# Edits to an antibody Fv against the cysteine protease Prp

The target is the ribosomal processing cysteine protease Prp from Furfurilactobacillus.

Target sequence: MIKVDISRNAKRQPVRFVMTGHAGAGDYGEDIVCAAASVLAITTVNALDEIAGVHPTISSDDDNGGFLEVVINDRNQAAETILATFILGMTQVAQKYTQFVTISDGHIN

Starting Fv (heavy chain H: and light chain L:, each numbered sequentially): VH: QVQLQQSGPELVRPGVSVKISCKGSGYIFEGQGIHWVKQSHAESLEWIGVIYSYSGEGNYNQKFKDKATMTVDISSSTAYLELARLTSEDSAIYYCARKNSLIGVLAYWGQGTLVTVSS VL: DIVMTQTPKFLLVSAGDKVTITCKASQSVGKQVTWYQQKPGQSPKLLIYYASNRLAGVPDRFTGSGYGTDFTFTISTVQAEDLAVYFCQQDFQRPLTFGGGTKVEIK

Predicted starting complex, target first:
């Protein structure tokens, strides 16, 4: 099970996302879901830097069951659009693959 | 195969400027920022900044803001570092580098450009 | 700026010895520490990212660990080809900063 947790500020802007777990090694359907979630996350982190010019704080641990934390410290309009696109894409993945991905949105941090 | 090819060594007099280049190949250059790093001696690496190919904007280490100017030419897949009003303290090897997109850390480095400022 | 204090500055070892290099950050950098190898006349080469993740193709004898401010890089059984300067680097906060380097020489 991949768990995606979105944290927002008082203005409801995304300020942090955490991804934990994995869909499961060896299962074809679970591998596709893991790949889709991973590409969305990696592309979002890269776009925040390369396109929006903001430098998120990143923590990752591949050795302990998969862990990624991204904290958005600086904001601009491009970063907001990229993050909205990420949440849109991840919501679609979670809706299609409800047995493998869950998303929690609305934690105030 | 990702490669960053830098311009050759520069031997220059104090007070002039130098502009060094970093040409990217083996990848789609647009959307990949180029970082610049100064090595004054074997044990001294300093991050100068990053030039973003998408926006053309730079993010500079404040220490180098009045010394360095980074630019990019997407049509030639080339990033540039210009160093102004050179002194002996600017004598160093200058590297360009870019991130590995999958892990988000600097992984691809140019061969370095030696700049020597002689009095 | 975050200062990365790297020790020792120099190691003279025999092939087969264990090498341990430490890096201390002036404030917490989480796991955002990278380790580079720079052989004579070459560019830096990435070995370890996010404190402990070995880049594909990097031999198992190279390991990293740590969290927060204290980071360790180890070569379990050093080989002649490991003659290099090793650097830690933080990417938690800009400007990116490097440790002062550790020169490893093999007898």
């Amino acid at each position: 099970m991949i768990k995606v947790d979105i944290s927002r500020n008082a203005k409801r802007q995304p300020v942090r996302f955490v991804m934990t777990g994995h869909a499961g090694a060896g299962d074809y359907g679970e591998d596709i879901v893991c790949a889709a979630a991973s590409v969305l996350a990696i592309t979002t982190v890269n776009a925040l830097d390369e396109i929006a010019g903001v430098h998120p704080t990143i923590s990752s641990d591949d050795d302990n069951g998969g862990f990624l934390e991204v904290v958005i410290n600086d904001r601009n309009q491009a970063a907001e659009t990229i993050l909205a696109t990420f949440i849109l894409g991840m919501t679609q993945v979670a809706q299609k693959y409800t047995q493998f991905v869950t998303i929690s949105d609305g934690h105030i941090n | 195969q990702v490669q960053l090819q830098q311009s050759g060594p520069e031997l220059v007099r104090p007070g002039v400027s130098v502009k060094i280049s970093c040409k990217g190949s083996g990848y789609i250059f647009e959307g990949q920022g180029i970082h610049w790093v100064k090595q004054s001696h074997a044990e001294s690496l300093e991050w100068i900044g990053v030039i973003y190919s998408y926006s053309g904007e730079g993010n500079y280490n404040q220490k180098f803001k009045d010394k360095a100017t980074m630019t990019v030419d997407i049509s030639s897949s080339t990033a540039y570092l210009e160093l102004a009003r050179l002194t002996s303290e600017d004598s160093a090897i200058y590297y360009c580098a870019r991130k590995n997109s999958l892990i988000g850390v600097l992984a691809y480095w140019g061969q370095g450009t030696l700049v020597t400022v002689s009095s | 700026d975050i200062v990365m204090t790297q020790t020792p500055k120099f190691l003279l070892v025999s092939a087969g010895d264990k090498v341990t290099i430490t890096c201390k950050a002036s404030q917490s950098v989480g796991k955002q520490v990278t380790w580079y190898q720079q052989k004579p006349g070459q560019s830096p080469k990435l070995l370890i990212y996010y404190a402990s993740n070995r880049l594909a193709g990097v031999p198992d004898r190279f390991t990293g660990s740590g969290y927060g401010t204290d980071f360790t890089f180890t070569i379990s059984t050093v080989q002649a080809e490991d003659l290099a300067v090793y650097f830690c680097q933080q990417d938690f906060q800009r400007p990116l900063t490097f440790g002062g380097g550790t020169k490893v020489e093999i007898k």

All structures, and all gains, losses and ties in binding, are computed rather than measured.

## Mutant 1

H:Ser101→Asp alters a CDR-H3 residue whose backbone hydrogen-bonds to target Asn46. After this edit, the binder is predicted to bind more loosely. No reliable pose emerges, possibly because the new carboxylate is repelled by target Asp49 and Glu50.

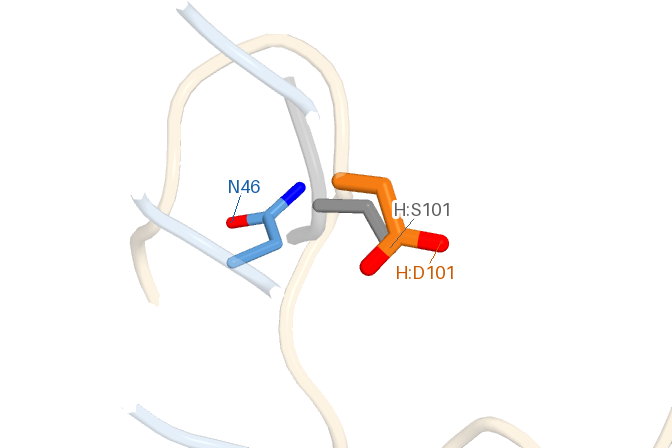
H:Ser101→Asp beside target Asn46, with the old side chain gray, the new one orange and the target blue. These views use one predicted model apiece and draw its polar contacts as dashes; a bond that most other predictions lack is treated as absent in the text.

## Mutant 2

H:Tyr52→Phe removes the hydroxyl from a CDR-H2 residue that hydrogen-bonds to target Asp49 and lies against Asp49, Glu50 and Gly53. The edit lowers predicted affinity. The binder's placement becomes uncertain; a bulky ring without a polar tip may suit this acidic patch poorly.

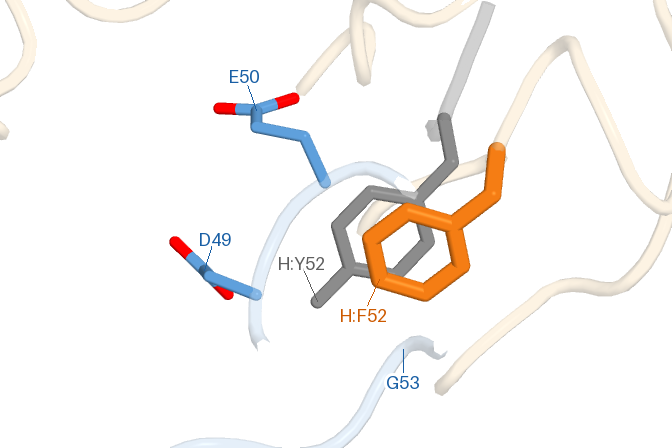
H:Tyr52→Phe with target Asp49, Glu50 and Gly53.

## Mutant 3

Here H:Tyr52→Met + H:Gly104→Arg is examined, replacing the same tyrosine and a CDR-H3 glycine with no stable target contact. Predicted binding is enhanced, and this becomes the running best.

H:Met52 rests on target Ile51 and Gly53, and H:Arg104 on target Val45 and Asn46. L:Arg94 gains a hydrogen bond to the target Gly53 backbone, while L:Gln32 loses its bond and packing at target Ile58. The new contacts plausibly outweigh the lost ones, though neither edit can be credited alone.

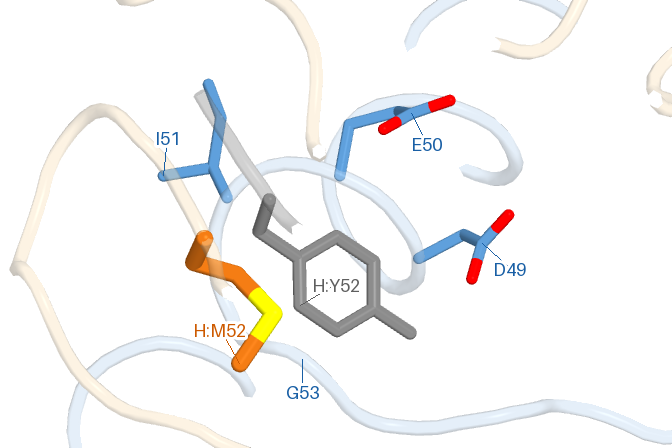
H:Tyr52→Met with target Asp49, Glu50, Ile51 and Gly53.

## Mutant 4

H:Lys99→Thr + H:Arg104→Thr replaces two CDR-H3 residues, one salt-bridged to target Asp49, the other lying on target Val45 and Asn46. In simulations of the complex, this mutant is predicted to bind far less favorably than the running best. It has no dependable pose, and short, neutral threonines probably supply neither the reach nor the charge.

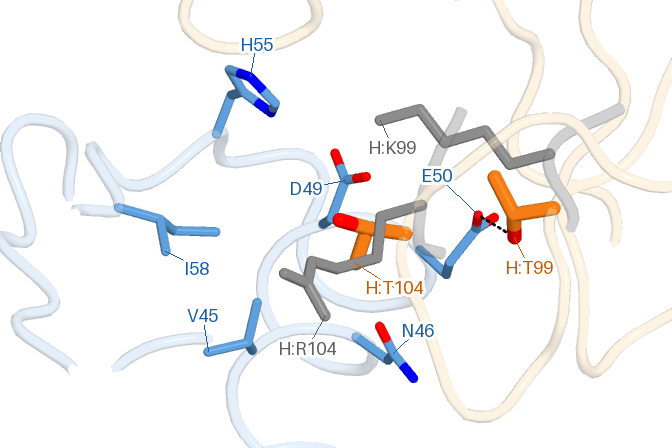
H:Lys99→Thr + H:Arg104→Thr with target residues including Val45, Asn46 and Asp49.

## Mutant 5

H:Gly33→Asn + H:Ser101→Ala + L:Arg94→Tyr spans three loops. The heavy-chain residues bond through their backbones to target Glu50 and Asn46, respectively; the CDR-L3 arginine salt-bridges target Asp49, bonds to Gly53 and lies against His55. After these edits, the binder is expected to bind far more loosely. Its contacts cannot be assigned, but the lost positive charge and crowding at H:33 are plausible causes.

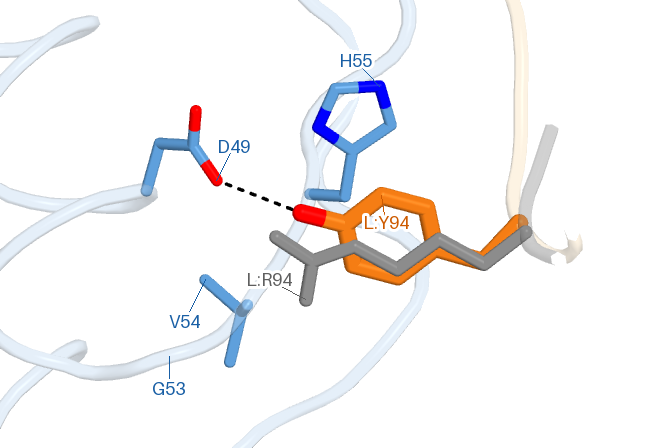
L:Arg94→Tyr with target Asp49, Gly53, Val54 and His55.

## Mutant 6

H:Gly31→Gln + H:Arg104→Thr + L:Arg94→His changes a CDR-H1 glycine grazing target Glu50 and the arginines at target Asn46 and Asp49. The combination lowers computed affinity. No trustworthy pose results, perhaps because two positive charges are withdrawn from an acidic site.

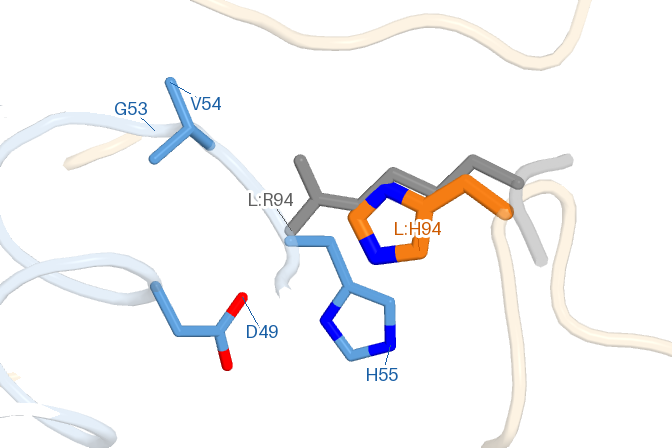
L:Arg94→His with target Asp49, Gly53, Val54 and His55.

## Mutant 7

Here H:Lys99→Tyr + L:Arg94→His is examined, replacing both salt-bridge partners of target Asp49. Predicted binding is diminished. The geometry is unresolved, but tyrosine and a mostly neutral histidine are unlikely to balance that carboxylate.

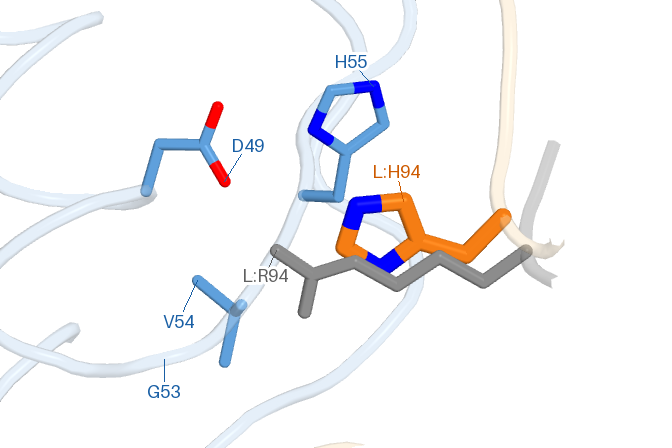
L:Arg94→His near target Asp49, Gly53, Val54 and His55.

## Mutant 8

H:Gly31→Leu adds a side chain where CDR-H1 only brushes target Glu50. In simulations, this mutant is predicted to bind more favorably than the running best, which it replaces. The leucine lightly touches target Glu50 and Ile51. It may bury a little nonpolar surface, although such faint contacts hardly explain the gain.

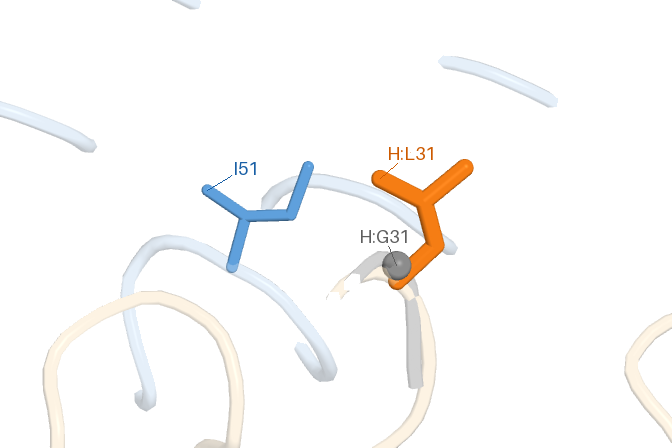
H:Gly31→Leu with target Ile51.

## Mutant 9

L:Gln32→Asn + L:Gln93→Glu alters CDR-L1 and CDR-L3 residues that skim target Ile58 and His55, respectively. After these edits, the binder is predicted to bind about as before, and neither is kept. L:Asn32 hydrogen-bonds to the target Ile58 backbone, while L:Glu93 stays marginal. The new bond may merely repay the cost of displacing water.

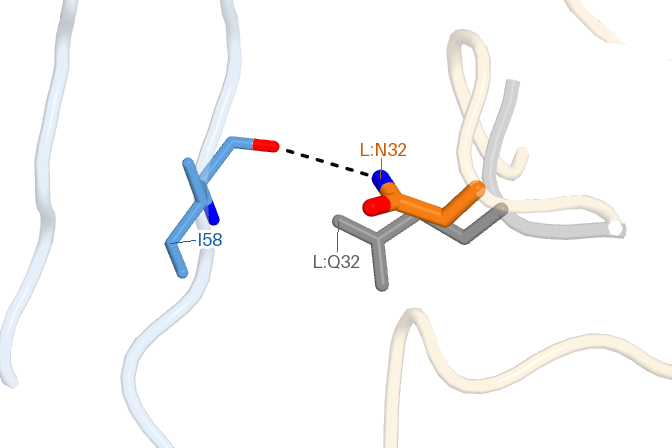
L:Gln32→Asn with target Ile58.

## Mutant 10

H:Gln32→His + H:Ser101→Leu + L:Gln93→Ser changes the serine bonded to target Asn46 and two glutamines grazing target Glu50 and His55. The combination raises predicted affinity and is carried forward. H:Leu101 keeps the backbone bond and adds packing against target Asn46 and Glu50, while the other two remain peripheral. That packing may help, but its effect is not isolated.

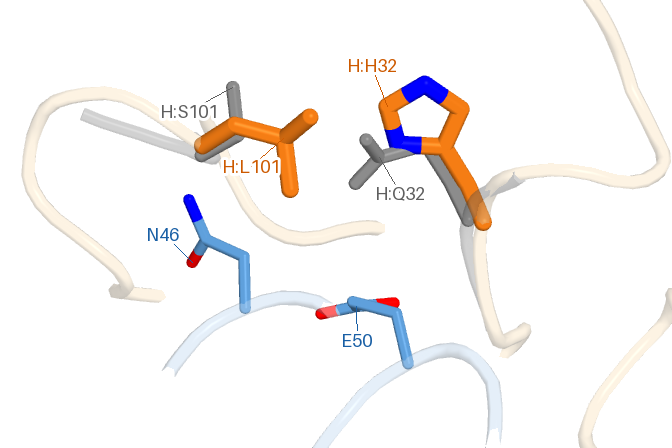
H:Ser101→Leu + H:Gln32→His with target Asn46 and Glu50.

## Mutant 11

Here H:Leu31→Tyr + H:Arg104→Val + L:Asp91→Leu + L:Phe92→Asn is examined. On the target, the old residues respectively brush Glu50 and Ile51, cover Val45 and Asn46, make a backbone bond to His55, and rest on Thr57. Predicted binding is greatly diminished.

The first three positions now make only glancing contacts. L:Asn92 takes over the backbone bond to target His55 but stops packing against Thr57, and L:Arg94 loses its bond to target Gly53. Reduced packing across both chains probably contributes.

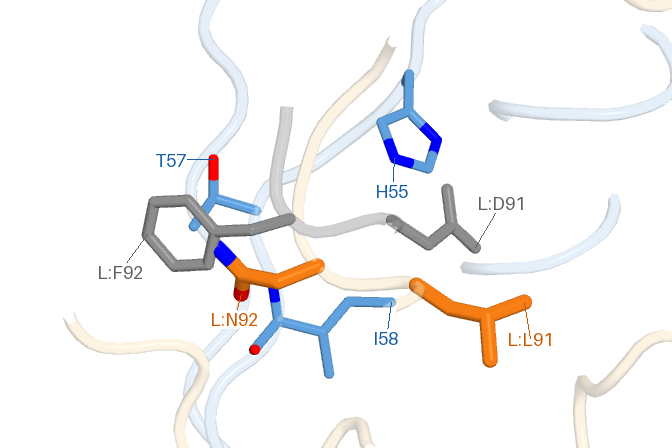
L:Asp91→Leu + L:Phe92→Asn with target His55, Thr57 and Ile58.

## Mutant 12

H:Lys99→His + L:Asp91→Tyr + L:Phe92→Tyr + L:Arg94→Phe replaces both partners of target Asp49 and the CDR-L3 contacts with target Gly53, His55 and Thr57. From simulations, this mutant is expected to bind far less favorably than the running best. No convincing complex forms, presumably in part because aromatic rings cannot replace salt bridges.

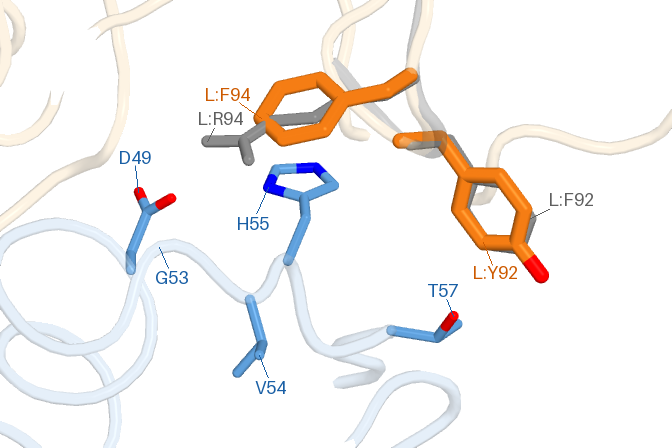
L:Arg94→Phe + L:Phe92→Tyr laid onto the earlier design's pose, with target Asp49, Gly53, Val54, His55 and Thr57.

## Mutant 13

H:Lys99→His + H:Arg104→Met exchanges the lysine paired with target Asp49 and the arginine covering target Val45 and Asn46. After these edits, the binder is expected to bind much more loosely. The pose is uncertain. Methionine preserves much of arginine's length, so lost charge is a reasonable suspect.

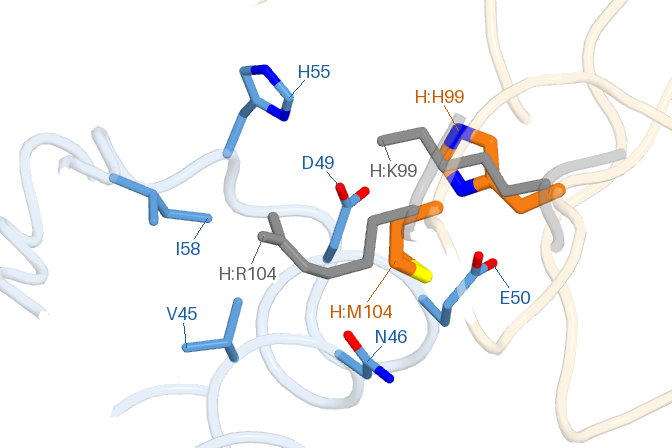
H:Lys99→His + H:Arg104→Met with target residues including Val45, Asn46 and Asp49.

## Mutant 14

H:Leu101→Ser + L:Leu96→Phe reverts the leucine lying on target Asn46 and Glu50 and enlarges a CDR-L3 residue with no lasting contact. The pair raises computed affinity and is kept. H:Ser101 retains only the backbone bond, while L:Phe96 meets target His55. Contact between these rings may more than offset the lost leucine packing.

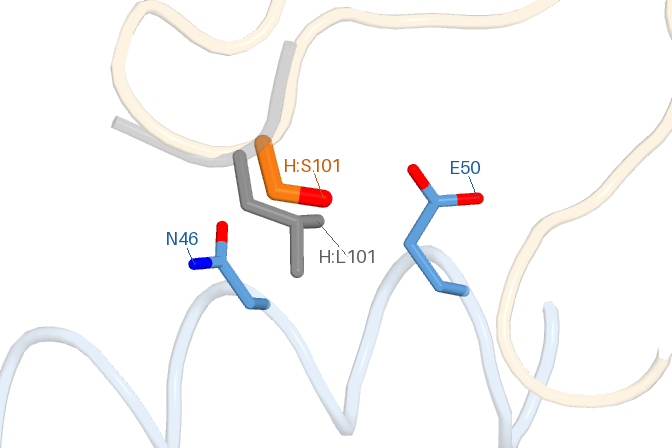
H:Leu101→Ser with target Asn46 and Glu50.

## Mutant 15

Here L:Arg94→Lys + L:Phe96→Leu is examined. Both old residues touch target His55, and the arginine also engages Asp49 and Gly53. Predicted binding is diminished.

L:Lys94 keeps only the His55 packing and L:Leu96 disengages, although H:Asn59 gains a bond to the target Gly53 backbone. Charge alone seems unable to reproduce the bonding of arginine's broad guanidinium group, but losing the ring may also matter.

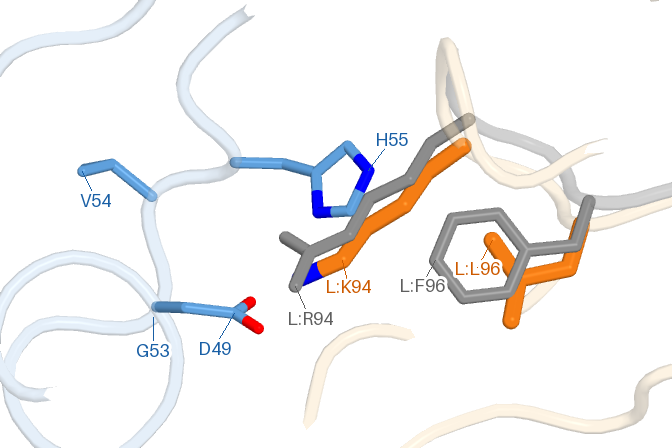
L:Arg94→Lys + L:Phe96→Leu with target Asp49, Gly53, Val54 and His55.

## Mutant 16

H:Gly33→Asp + H:Tyr54→Trp + L:Asp91→Leu + L:Phe96→Trp changes the glycine bonded to target Glu50, a CDR-H2 ring on target Ile51 and two contacts with target His55. In simulations, this mutant is predicted to bind far less favorably than the running best.

H:Asp33 keeps its backbone bond but brings negative charge close to target Asp49 and Glu50, while H:Trp54 still covers Ile51. Both edited light-chain residues disengage, and the CDR-L3 contacts with target Gly53 and Thr57 disappear. Repulsion and these losses apparently outweigh new bonds from H:Arg104 to target Asn46 and Asp49 and from L:Gln32 to target Ile58.

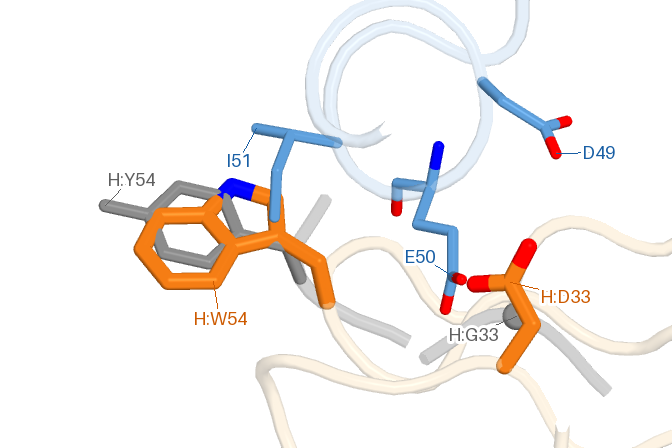
H:Gly33→Asp + H:Tyr54→Trp with target Asp49, Glu50 and Ile51.

## Mutant 17

L:Phe92→Asn removes the ring resting on target Thr57. After this edit, the binder is predicted to bind much as before, and the running best stands. The asparagine only skims target His55 and Thr57, suggesting that the ring adds little and that this edit alone does not explain mutant 11.

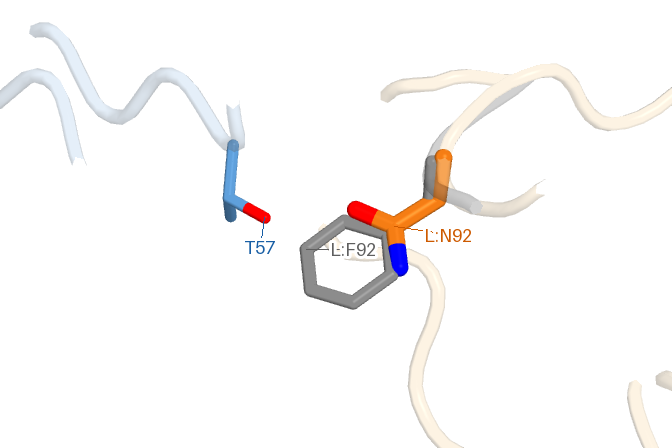
L:Phe92→Asn with target Thr57.

## Mutant 18

H:Met52→Ile + H:Ser101→Leu + H:Leu102→Asp + L:Leu55→His alters the methionine now against target Glu50 and Gly53, the serine bonded to target Asn46, and two leucines, in CDR-H3 and CDR-L2, without persistent contacts. The combination raises predicted affinity and is kept.

H:Ile52 sits on target Ile51 and Gly53, and H:Leu101 again adds packing against target Asn46 and Glu50. Better nonpolar fit is a plausible reason, though H:Asp102 and L:His55, still without steady contacts, could act indirectly.

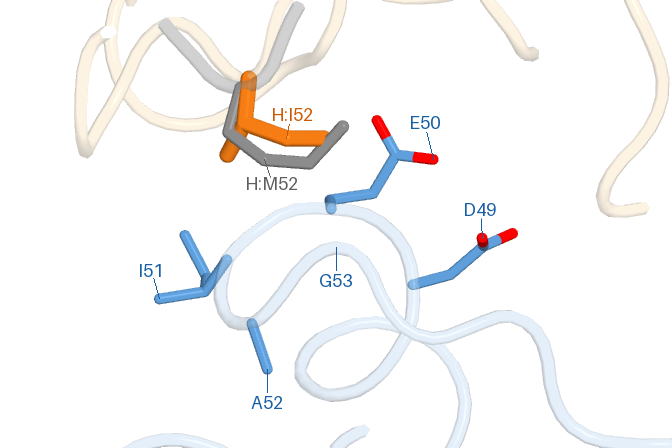
H:Met52→Ile with target Asp49, Glu50, Ile51, Ala52 and Gly53.

## The final design and what the target favors

Mutant 18 is the overall best, with predicted binding far better than the start. It carries H:Gly31→Leu + H:Gln32→His + H:Tyr52→Ile + H:Ser101→Leu + H:Leu102→Asp + H:Gly104→Arg + L:Leu55→His + L:Gln93→Ser + L:Leu96→Phe.

Final Fv: VH: QVQLQQSGPELVRPGVSVKISCKGSGYIFELHGIHWVKQSHAESLEWIGVIISYSGEGNYNQKFKDKATMTVDISSSTAYLELARLTSEDSAIYYCARKNLDIRVLAYWGQGTLVTVSS VL: DIVMTQTPKFLLVSAGDKVTITCKASQSVGKQVTWYQQKPGQSPKLLIYYASNRHAGVPDRFTGSGYGTDFTFTISTVQAEDLAVYFCQQDFSRPFTFGGGTKVEIK

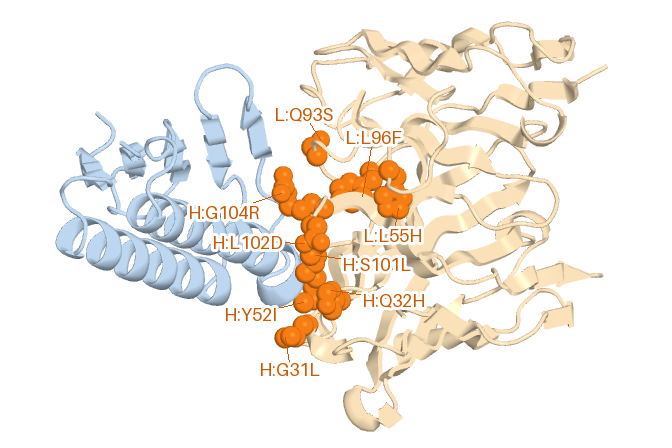
The final complex, with the target pale blue, the binder pale orange and side chains that differ from the start as orange spheres.

The predictions favor long, basic side chains around target Asp49: H:Lys99 and L:Arg94 form the salt bridges, and H:Arg104 finally lies against target Asn46 and Ile58. Every mutant replacing one of them fares worse, though always alongside other edits.

Around this center, they favor aliphatic residues at H:31 and H:52 near target Ile51, and phenylalanine at L:96 against target His55. H:Tyr54 also covers target Ile51, while H:Gly33, H:101 and L:Asp91 supply backbone hydrogen bonds. Serine and leucine both serve at H:101, and L:92 tolerates asparagine.

They disfavor aspartate at H:101 and phenylalanine at H:52. On the less direct evidence of combined edits, they also disfavor larger residues at H:33, bulky nonpolar residues at L:91, and loss of the positive charge facing target Asp49.